# Swapping side chains on a minibinder for a DUF6795 protein

How can one small protein complement a surface that mixes aromatic rings, prolines, polar groups and exposed charge? Nonpolar patches need covering, while any polar group that loses its water needs a new hydrogen-bonding partner. A DUF6795 domain-containing protein from Pseudomonadota poses this problem for a 68-residue minibinder.

Target sequence: MYRRLSQLALILVTLCIQGNAMAFSKTYYLFSEVKGTVFLNGKPVQGAEVEQEYNWHWKKEKKSSTTTTDEQGRFSFPTITGKSISAGLLPHEPVIVQYLRIRHEGKEYQGWFHAKHNYEDLGELKGRPIRLKCELTDEPGPHPDIESYGICTAAE

Starting binder: MKYELIRVTDPETGDTVELWIKQDGDKATATILADTPSSGFIVTAEGSLPEAVAKVIELFLEKLRELQ

The two are predicted to dock like this:
Amino acid sequence: MYRRLSQLALILVTLCIQGNAMAFSKTYYLFSEVKGTVFLNGKPVQGAEVEQEYNWHWKKEKKSSTTTTDEQGRFSFPTITGKSISAGLLPHEPVIVQYLRIRHEGKEYQGWFHAKHNYEDLGELKGRPIRLKCELTDEPGPHPDIESYGICTAAE
Amino acid sequence: MKYELIRVTDPETGDTVELWIKQDGDKATATILADTPSSGFIVTAEGSLPEAVAKVIELFLEKLRELQ
């Protein structure tokens, strides 16, 4: 183990010295932009908390952030990107597990669970933007059209 | 109509597997949401409650074998 770790470190340093800038410059899209609206019985919900979380398996990186819905029940999250030299140099299966959770009046709702197997911008839905309608009275379930589980469905 | 959730989290890694069960009369839908060290995926099966649960567990195990 010690000898292998030392050899790996030497290889990584050598690649950096030789200016392997392509691996350094690559952008990994971890969670594409999200826009959605929260409803309760078809009426927009102001002040609902929406939590976005991702788990980037390659780096064992879990991060979350929250926002609240506006007067029209709208929420958004910007595109999340990452960097990793080793992800550019070593073959692996991309896996980012993505969550959206909605909290309102002391209740929590599973909005979105999606397993992203690529590093592409808008790669969750094969180029289609993530636009969601989340009705809090809906039953959580599988949504094959957006490869997700939860209460949120595709908006127009 | 009833919903049940069973969540199992590995305390060392934080990896999570969730089983969601939706029942509507004699019909059930069982879904496993997997966020494991080796992969992430969703599997779903339908049937009576025992059928849906048995099928979704089979799909889950099949998916895990494919990743080894």

Nothing here has been measured: every structure and outcome comes from a structure prediction model.

The binder meets the target mainly through its strands. Each trial swaps binder residues in the working design, the best so far, and is compared with it.

## Trial 1: p.Leu33Phe and p.Gly40Thr

Problem: Is complex formation predicted to be favoured or disfavoured by p.Leu33Phe with p.Gly40Thr?

Solution: Strongly disfavoured. In the working design, Leu33 on strand 3 lies against target Phe113 and Tyr149, while Gly40 on strand 4 hydrogen-bonds through its backbone to target His117. Both swaps add bulk and may crowd the interface, but the variant has no reliable placement to inspect.

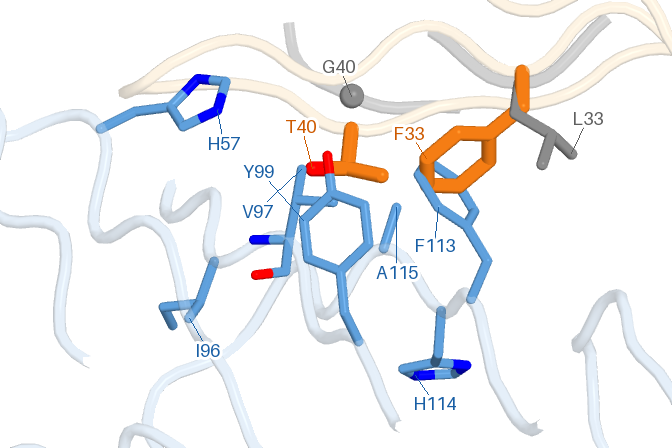
p.Leu33Phe and p.Gly40Thr laid onto the earlier pose near target Val97 and Phe113, with old side chains gray, new ones orange and target residues blue. Dashes in these pictures mark polar contacts in a single prediction; some don't hold up in repeat predictions, and the text doesn't count them.

## Trial 2: p.Leu33Ile and p.Gly40Ser

Problem: In the computational model, do p.Leu33Ile and p.Gly40Ser tighten or loosen the complex?

Solution: They loosen it greatly, leaving its geometry uncertain. Isoleucine keeps leucine's nonpolar character but branches nearer the backbone, and serine adds a small polar side chain where there was none. Either could disturb the fit.

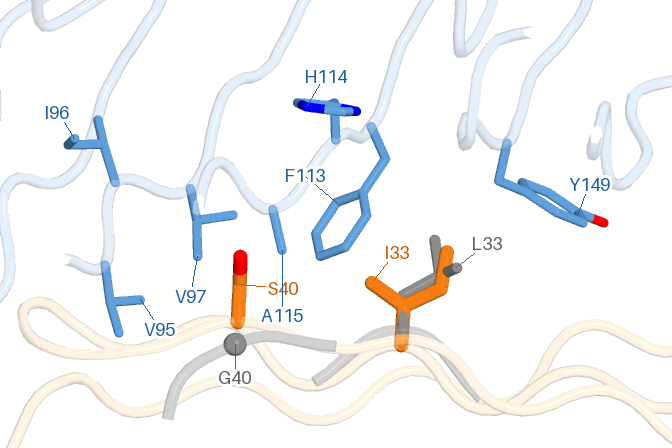
p.Leu33Ile and p.Gly40Ser superimposed on the earlier pose, with target Val97, Phe113 and Tyr149.

## Trial 3: p.Gly40Ser and p.Ile42Val

Problem: What's the likely effect of p.Gly40Ser with p.Ile42Val?

Solution: Likely a large loss in binding, with no dependable docking. Ile42, on strand 4, touches target Phe113 and Ser148, and valine would cover less of them. Replacing Gly40 is the common thread so far, which casts suspicion on that change without isolating it.

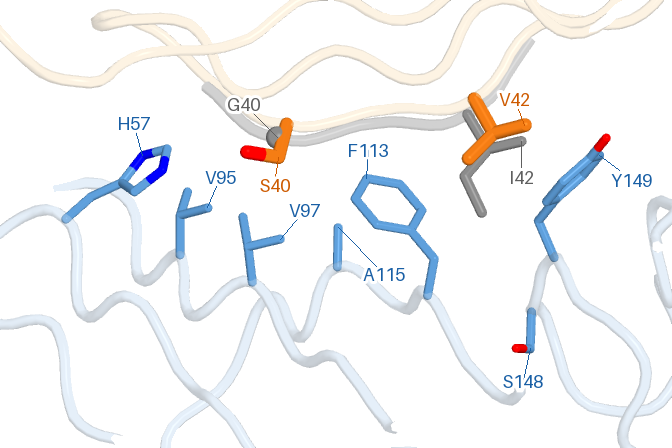
p.Gly40Ser and p.Ile42Val near target Val97, Phe113 and Ser148.

## Trial 4: p.Ser39Met

Problem: Would you expect p.Ser39Met to help this binder engage the target?

Solution: No, it should hinder engagement. Ser39, on strand 4, only grazes target His57, Val95 and His117. Methionine offers more nonpolar surface, yet the model cannot settle on a complex. Perhaps this spot lacks room for a long side chain.

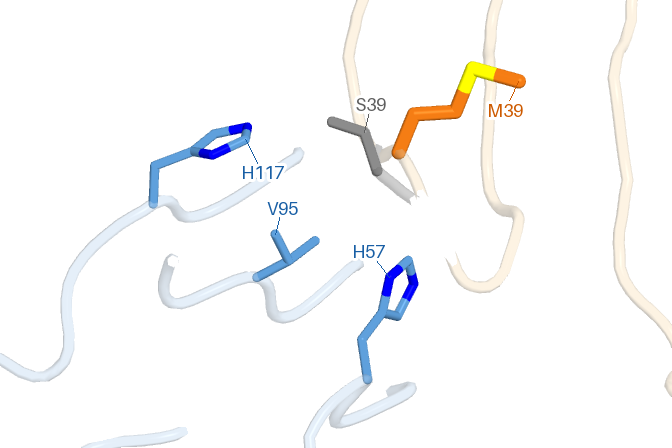
p.Ser39Met beside target His57, Val95 and His117.

## Trial 5: p.Asp35Trp

Problem: If p.Asp35Trp were adopted, would it be worth keeping for binding purposes?

Solution: No, predicted binding declines sharply. Asp35, on strand 3, hydrogen-bonds to target Asn55, His57 and Tyr99 and rests against Val97. No trustworthy arrangement emerges with tryptophan, probably because its large ring cannot replace a compact carboxylate among these polar partners.

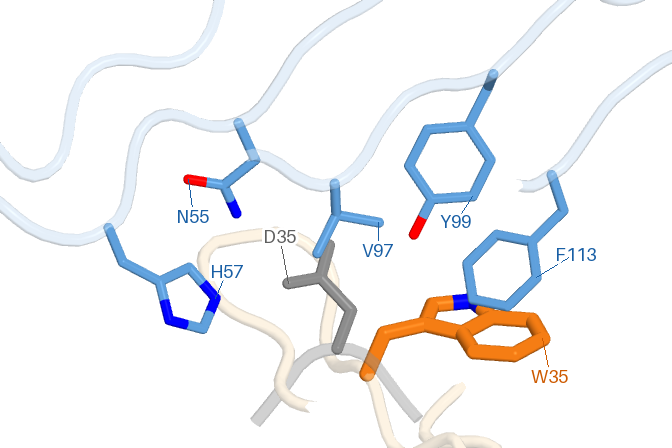
p.Asp35Trp among target Asn55, His57, Val97 and Tyr99.

## Trial 6: p.Tyr3Arg and p.Asp35Leu

Problem: Do p.Tyr3Arg and p.Asp35Leu favour or disfavour the predicted complex?

Solution: They strongly disfavour it, and the binder's position becomes unclear. Tyr3, on strand 1, hydrogen-bonds to target Glu139 and lies against Pro140. Arginine could in principle pair with that glutamate, but leucine at 35 has no side-chain hydrogen bonds to offer. Trial 5 makes the lost aspartate the likelier cause.

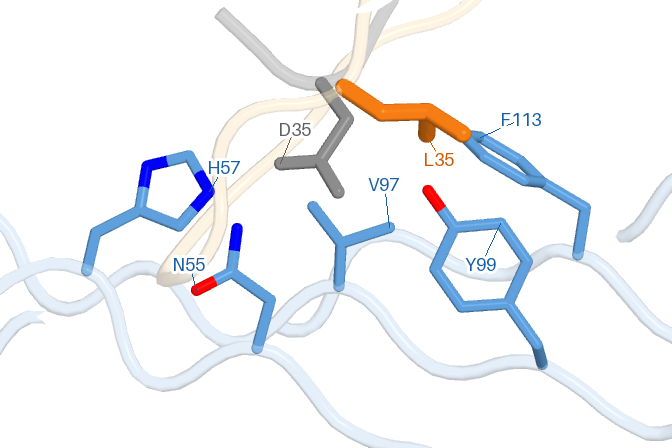
p.Asp35Leu laid onto the earlier pose near target Asn55, His57 and Tyr99.

## Trial 7: p.Tyr3Thr and p.Leu64Arg

Problem: Do p.Tyr3Thr and p.Leu64Arg tighten or loosen the modelled complex?

Solution: They tighten it, and both enter the working design. Thr3 keeps the hydrogen bond to target Glu139 and the contact with Pro140, suggesting that a small hydroxyl-bearing residue suffices. Binder Thr29 and Thr44 now meet target Pro142, while binder Gly14 loses its backbone bond to target Lys62. Position 64, on the helix, has no lasting target contact before or after. Neither swap can take sole credit.

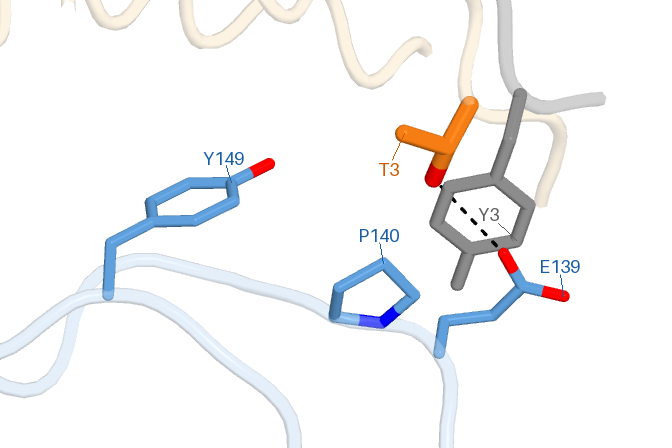
p.Tyr3Thr beside target Glu139, Pro140 and Tyr149.

## Trial 8: p.Thr31Met and p.Ile42Trp

Problem: What is likely to follow from p.Thr31Met with p.Ile42Trp?

Solution: Likely a loss in binding. On strand 3, Met31 keeps threonine's contact with target Tyr149 and adds Pro140, while Trp42 adds target Pro142 and Tyr149 to isoleucine's partners. But the binder shifts. Its Thr3 loses the bond to target Glu139, and its Trp20 leaves target Pro140 and Tyr149.

Binder Thr16 gains a hydrogen bond to target Lys62, and binder Glu18 a salt bridge to target Arg101, though binder Arg7 also nears that positive charge. The added bulk seems to displace more than it repays.

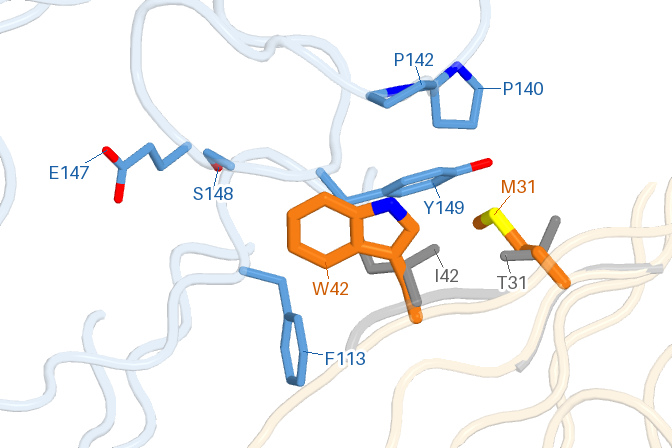
p.Thr31Met and p.Ile42Trp, with the old binder laid onto the new pose, near target Phe113, Pro142 and Tyr149.

## Trial 9: p.Ser39Ala and p.Ile42Glu

Problem: Should p.Ser39Ala and p.Ile42Glu help the binder engage the target?

Solution: No, they should hinder it severely, and no convincing complex is predicted. Alanine removes a hydroxyl from a residue that just brushes target His57. Glutamate seems the costlier change, putting charge where isoleucine covers target Phe113, with target Glu147 nearby.

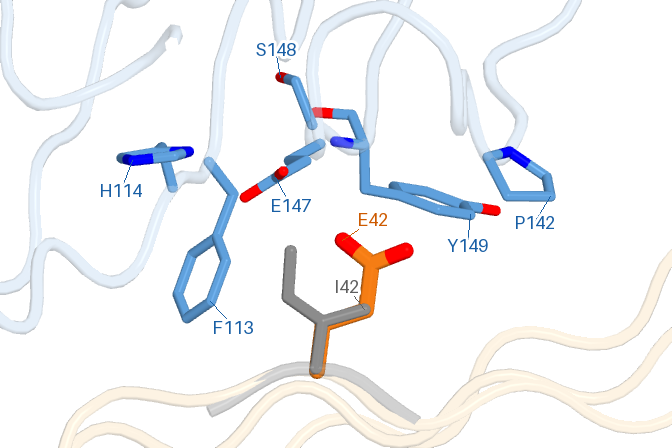
p.Ile42Glu superimposed on the earlier pose near target Phe113, Glu147 and Ser148.

## Trial 10: p.Leu61Arg

Problem: Would p.Leu61Arg be worth keeping for binding purposes?

Solution: Yes, predicted binding improves, and the swap joins the working design. Neither leucine nor arginine at this helix position touches the target consistently, so contacts do not explain the gain. An effect on the binder's own fold or surface charge is possible.

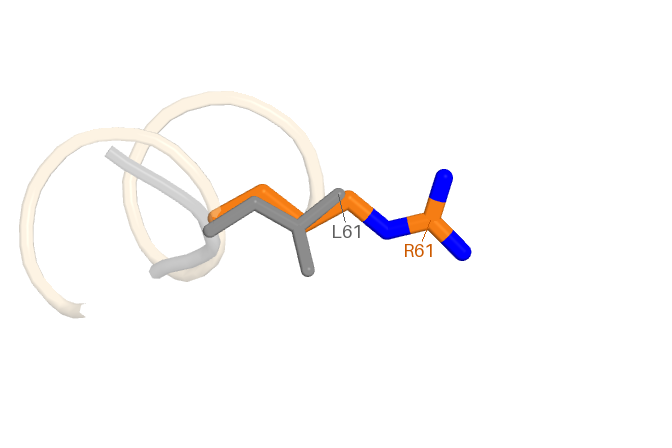
p.Leu61Arg, with no target residue close enough to draw.

## Trial 11: p.Thr31Trp and p.Gly40Gln

Problem: Is complex formation expected to be favoured or disfavoured by p.Thr31Trp with p.Gly40Gln?

Solution: Strongly disfavoured. Trp31 retains target Tyr149 and reaches Pro142. Gln40 preserves the backbone bond to target His117 and adds contacts with His57, Val95 and Val97. Other contacts appear too, including binder Leu67 with target Glu93. However, binder Met1 and Thr3 lose their hold on target Glu139 and Pro140. As in trial 8, a larger residue 31 accompanies loss of the Thr3 hydrogen bond, though neither trial isolates it.

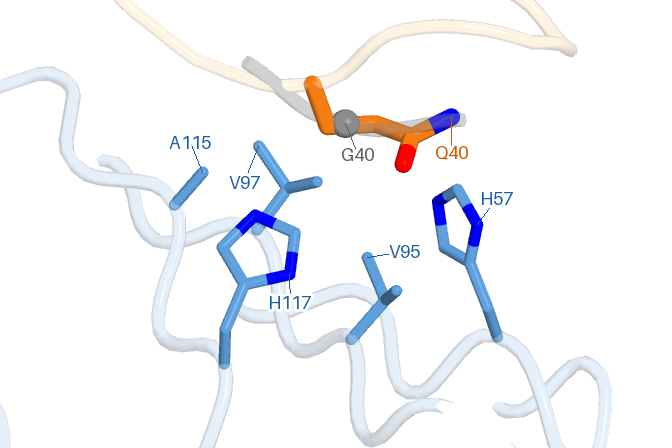
p.Gly40Gln among target His57, Val95, Val97 and His117.

## Trial 12: p.Ala34Leu and p.Phe41Lys

Problem: In the model, do p.Ala34Leu and p.Phe41Lys tighten or loosen the complex?

Solution: They loosen it greatly, and the binder finds no clear seat. Ala34 on strand 3 only skims target Val97 and Phe113, as Phe41 on strand 4 does target Phe113 and Ala115. Such light contacts explain little; the swaps may instead upset the binder's own packing.

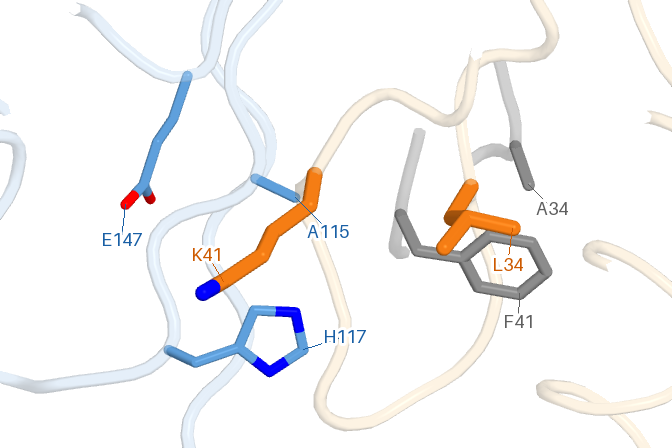
p.Ala34Leu and p.Phe41Lys laid onto the earlier pose near target Ala115, His117 and Glu147.

## Trial 13: p.Pro37Ser and p.Ser38Phe

Problem: What's the likely effect of p.Pro37Ser with p.Ser38Phe?

Solution: Likely a gain in binding, and both are carried forward. Pro37 lightly touches target His57, whereas Ser38 and both replacements make no persistent target contact. Nearby, binder Asp35 trades packing against target Phe113 for packing against Tyr99. The altered loop between strands 3 and 4 may seat the aspartate better, though either swap could be responsible.

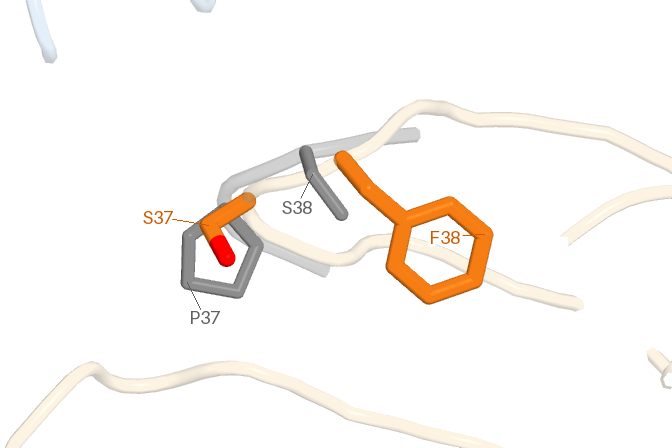
p.Pro37Ser and p.Ser38Phe, with no target residue near enough to show.

## Trial 14: p.Leu33Lys

Problem: Would you expect p.Leu33Lys to aid engagement of the target?

Solution: No, it should hinder engagement. Lysine still lies against target Phe113 and Tyr149, but binder Asp35 loses its packing against target Tyr99. Lysine's hydrocarbon stem can stand in for some of leucine's surface, yet its charged tip probably suits this aromatic patch less well.

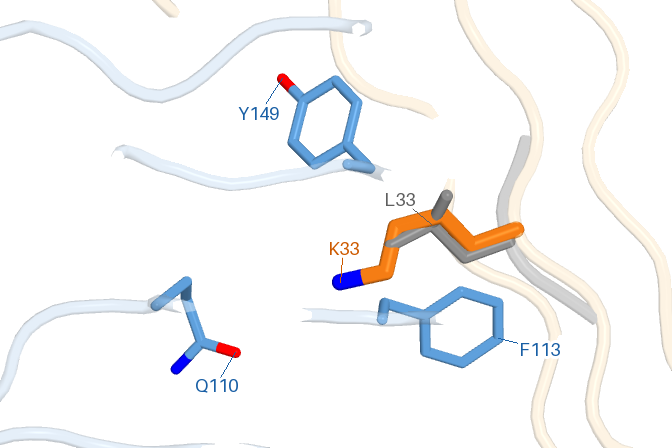
p.Leu33Lys beside target Gln110, Phe113 and Tyr149.

## Trial 15: p.Thr3Gln and p.Ala34Met

Problem: If p.Thr3Gln and p.Ala34Met were adopted, would they be worth keeping?

Solution: No, predicted binding declines. Gln3 still touches target Pro140 but hydrogen-bonds to its backbone instead of to Glu139. Met34, like alanine, only grazes target Val97 and Phe113, and binder Asp35 regains contact with that phenylalanine. The changed hydrogen bond may matter, as may the extra bulk at 34.

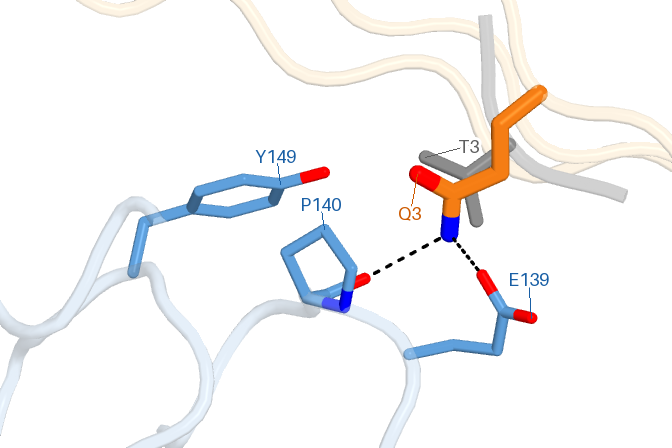
p.Thr3Gln near target Glu139, Pro140 and Tyr149.

## Trial 16: p.Gly14Ser and p.Asp35Ala

Problem: Do p.Gly14Ser and p.Asp35Ala favour or disfavour complex formation in the prediction?

Solution: They strongly disfavour it. Position 14, on strand 2, makes glancing contact with target Lys62 either way. Ala35 touches target Val97 and Phe113 but forfeits the hydrogen bonds to Asn55, His57 and Tyr99, and a new backbone bond from binder Ser37 to target His57 does not appear to compensate. Since alanine is small, lost polar bonding fits all the swaps at 35 better than crowding alone.

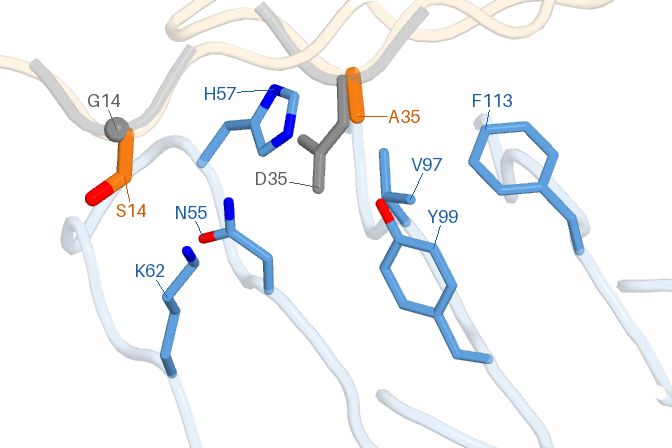
p.Gly14Ser and p.Asp35Ala with target Asn55, His57, Lys62 and Tyr99.

## The resulting design

The best design comes from trial 13 and carries p.Tyr3Thr, p.Pro37Ser, p.Ser38Phe, p.Leu61Arg and p.Leu64Arg. It is predicted to bind far better than the starting binder, with a confidently modelled interface.

Final binder: MKTELIRVTDPETGDTVELWIKQDGDKATATILADTSFSGFIVTAEGSLPEAVAKVIELFREKRRELQ

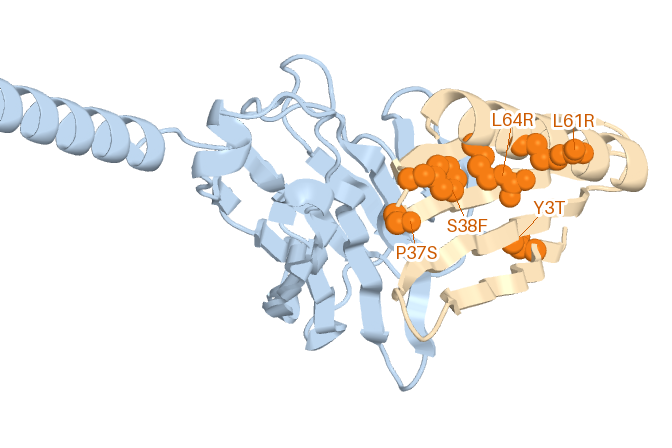
The whole final complex, with the target pale blue, the binder pale orange and side chains that differ from the start as orange spheres.

## What this target wants

The predictions favour aspartate at binder position 35, facing target Asn55, His57 and Tyr99, with backbone bonds from binder Thr36 and Gly40 to target His57 and His117. They favour uncharged packing on target Phe113 and Tyr149, supplied by binder Trp20, Thr31, Leu33 and Ile42. Along the target's stretch from Glu139 to Pro142, binder Thr3 provides a hydrogen bond, and binder Met1, Thr29 and Thr44 add packing.

Away from direct contact, the model prefers arginine at binder position 61, and accepts Arg64 and the Ser37–Phe38 loop as parts of improving pairs.

The predictions argue against replacing binder Asp35, putting charge at 33 or placing methionine at 39. With less certainty, because the swaps come in pairs, they also discourage enlarging 31, 34 or 40, lysine at 41, and charge or extra bulk at 42. Added contacts are a poor guide when established ones are lost in exchange.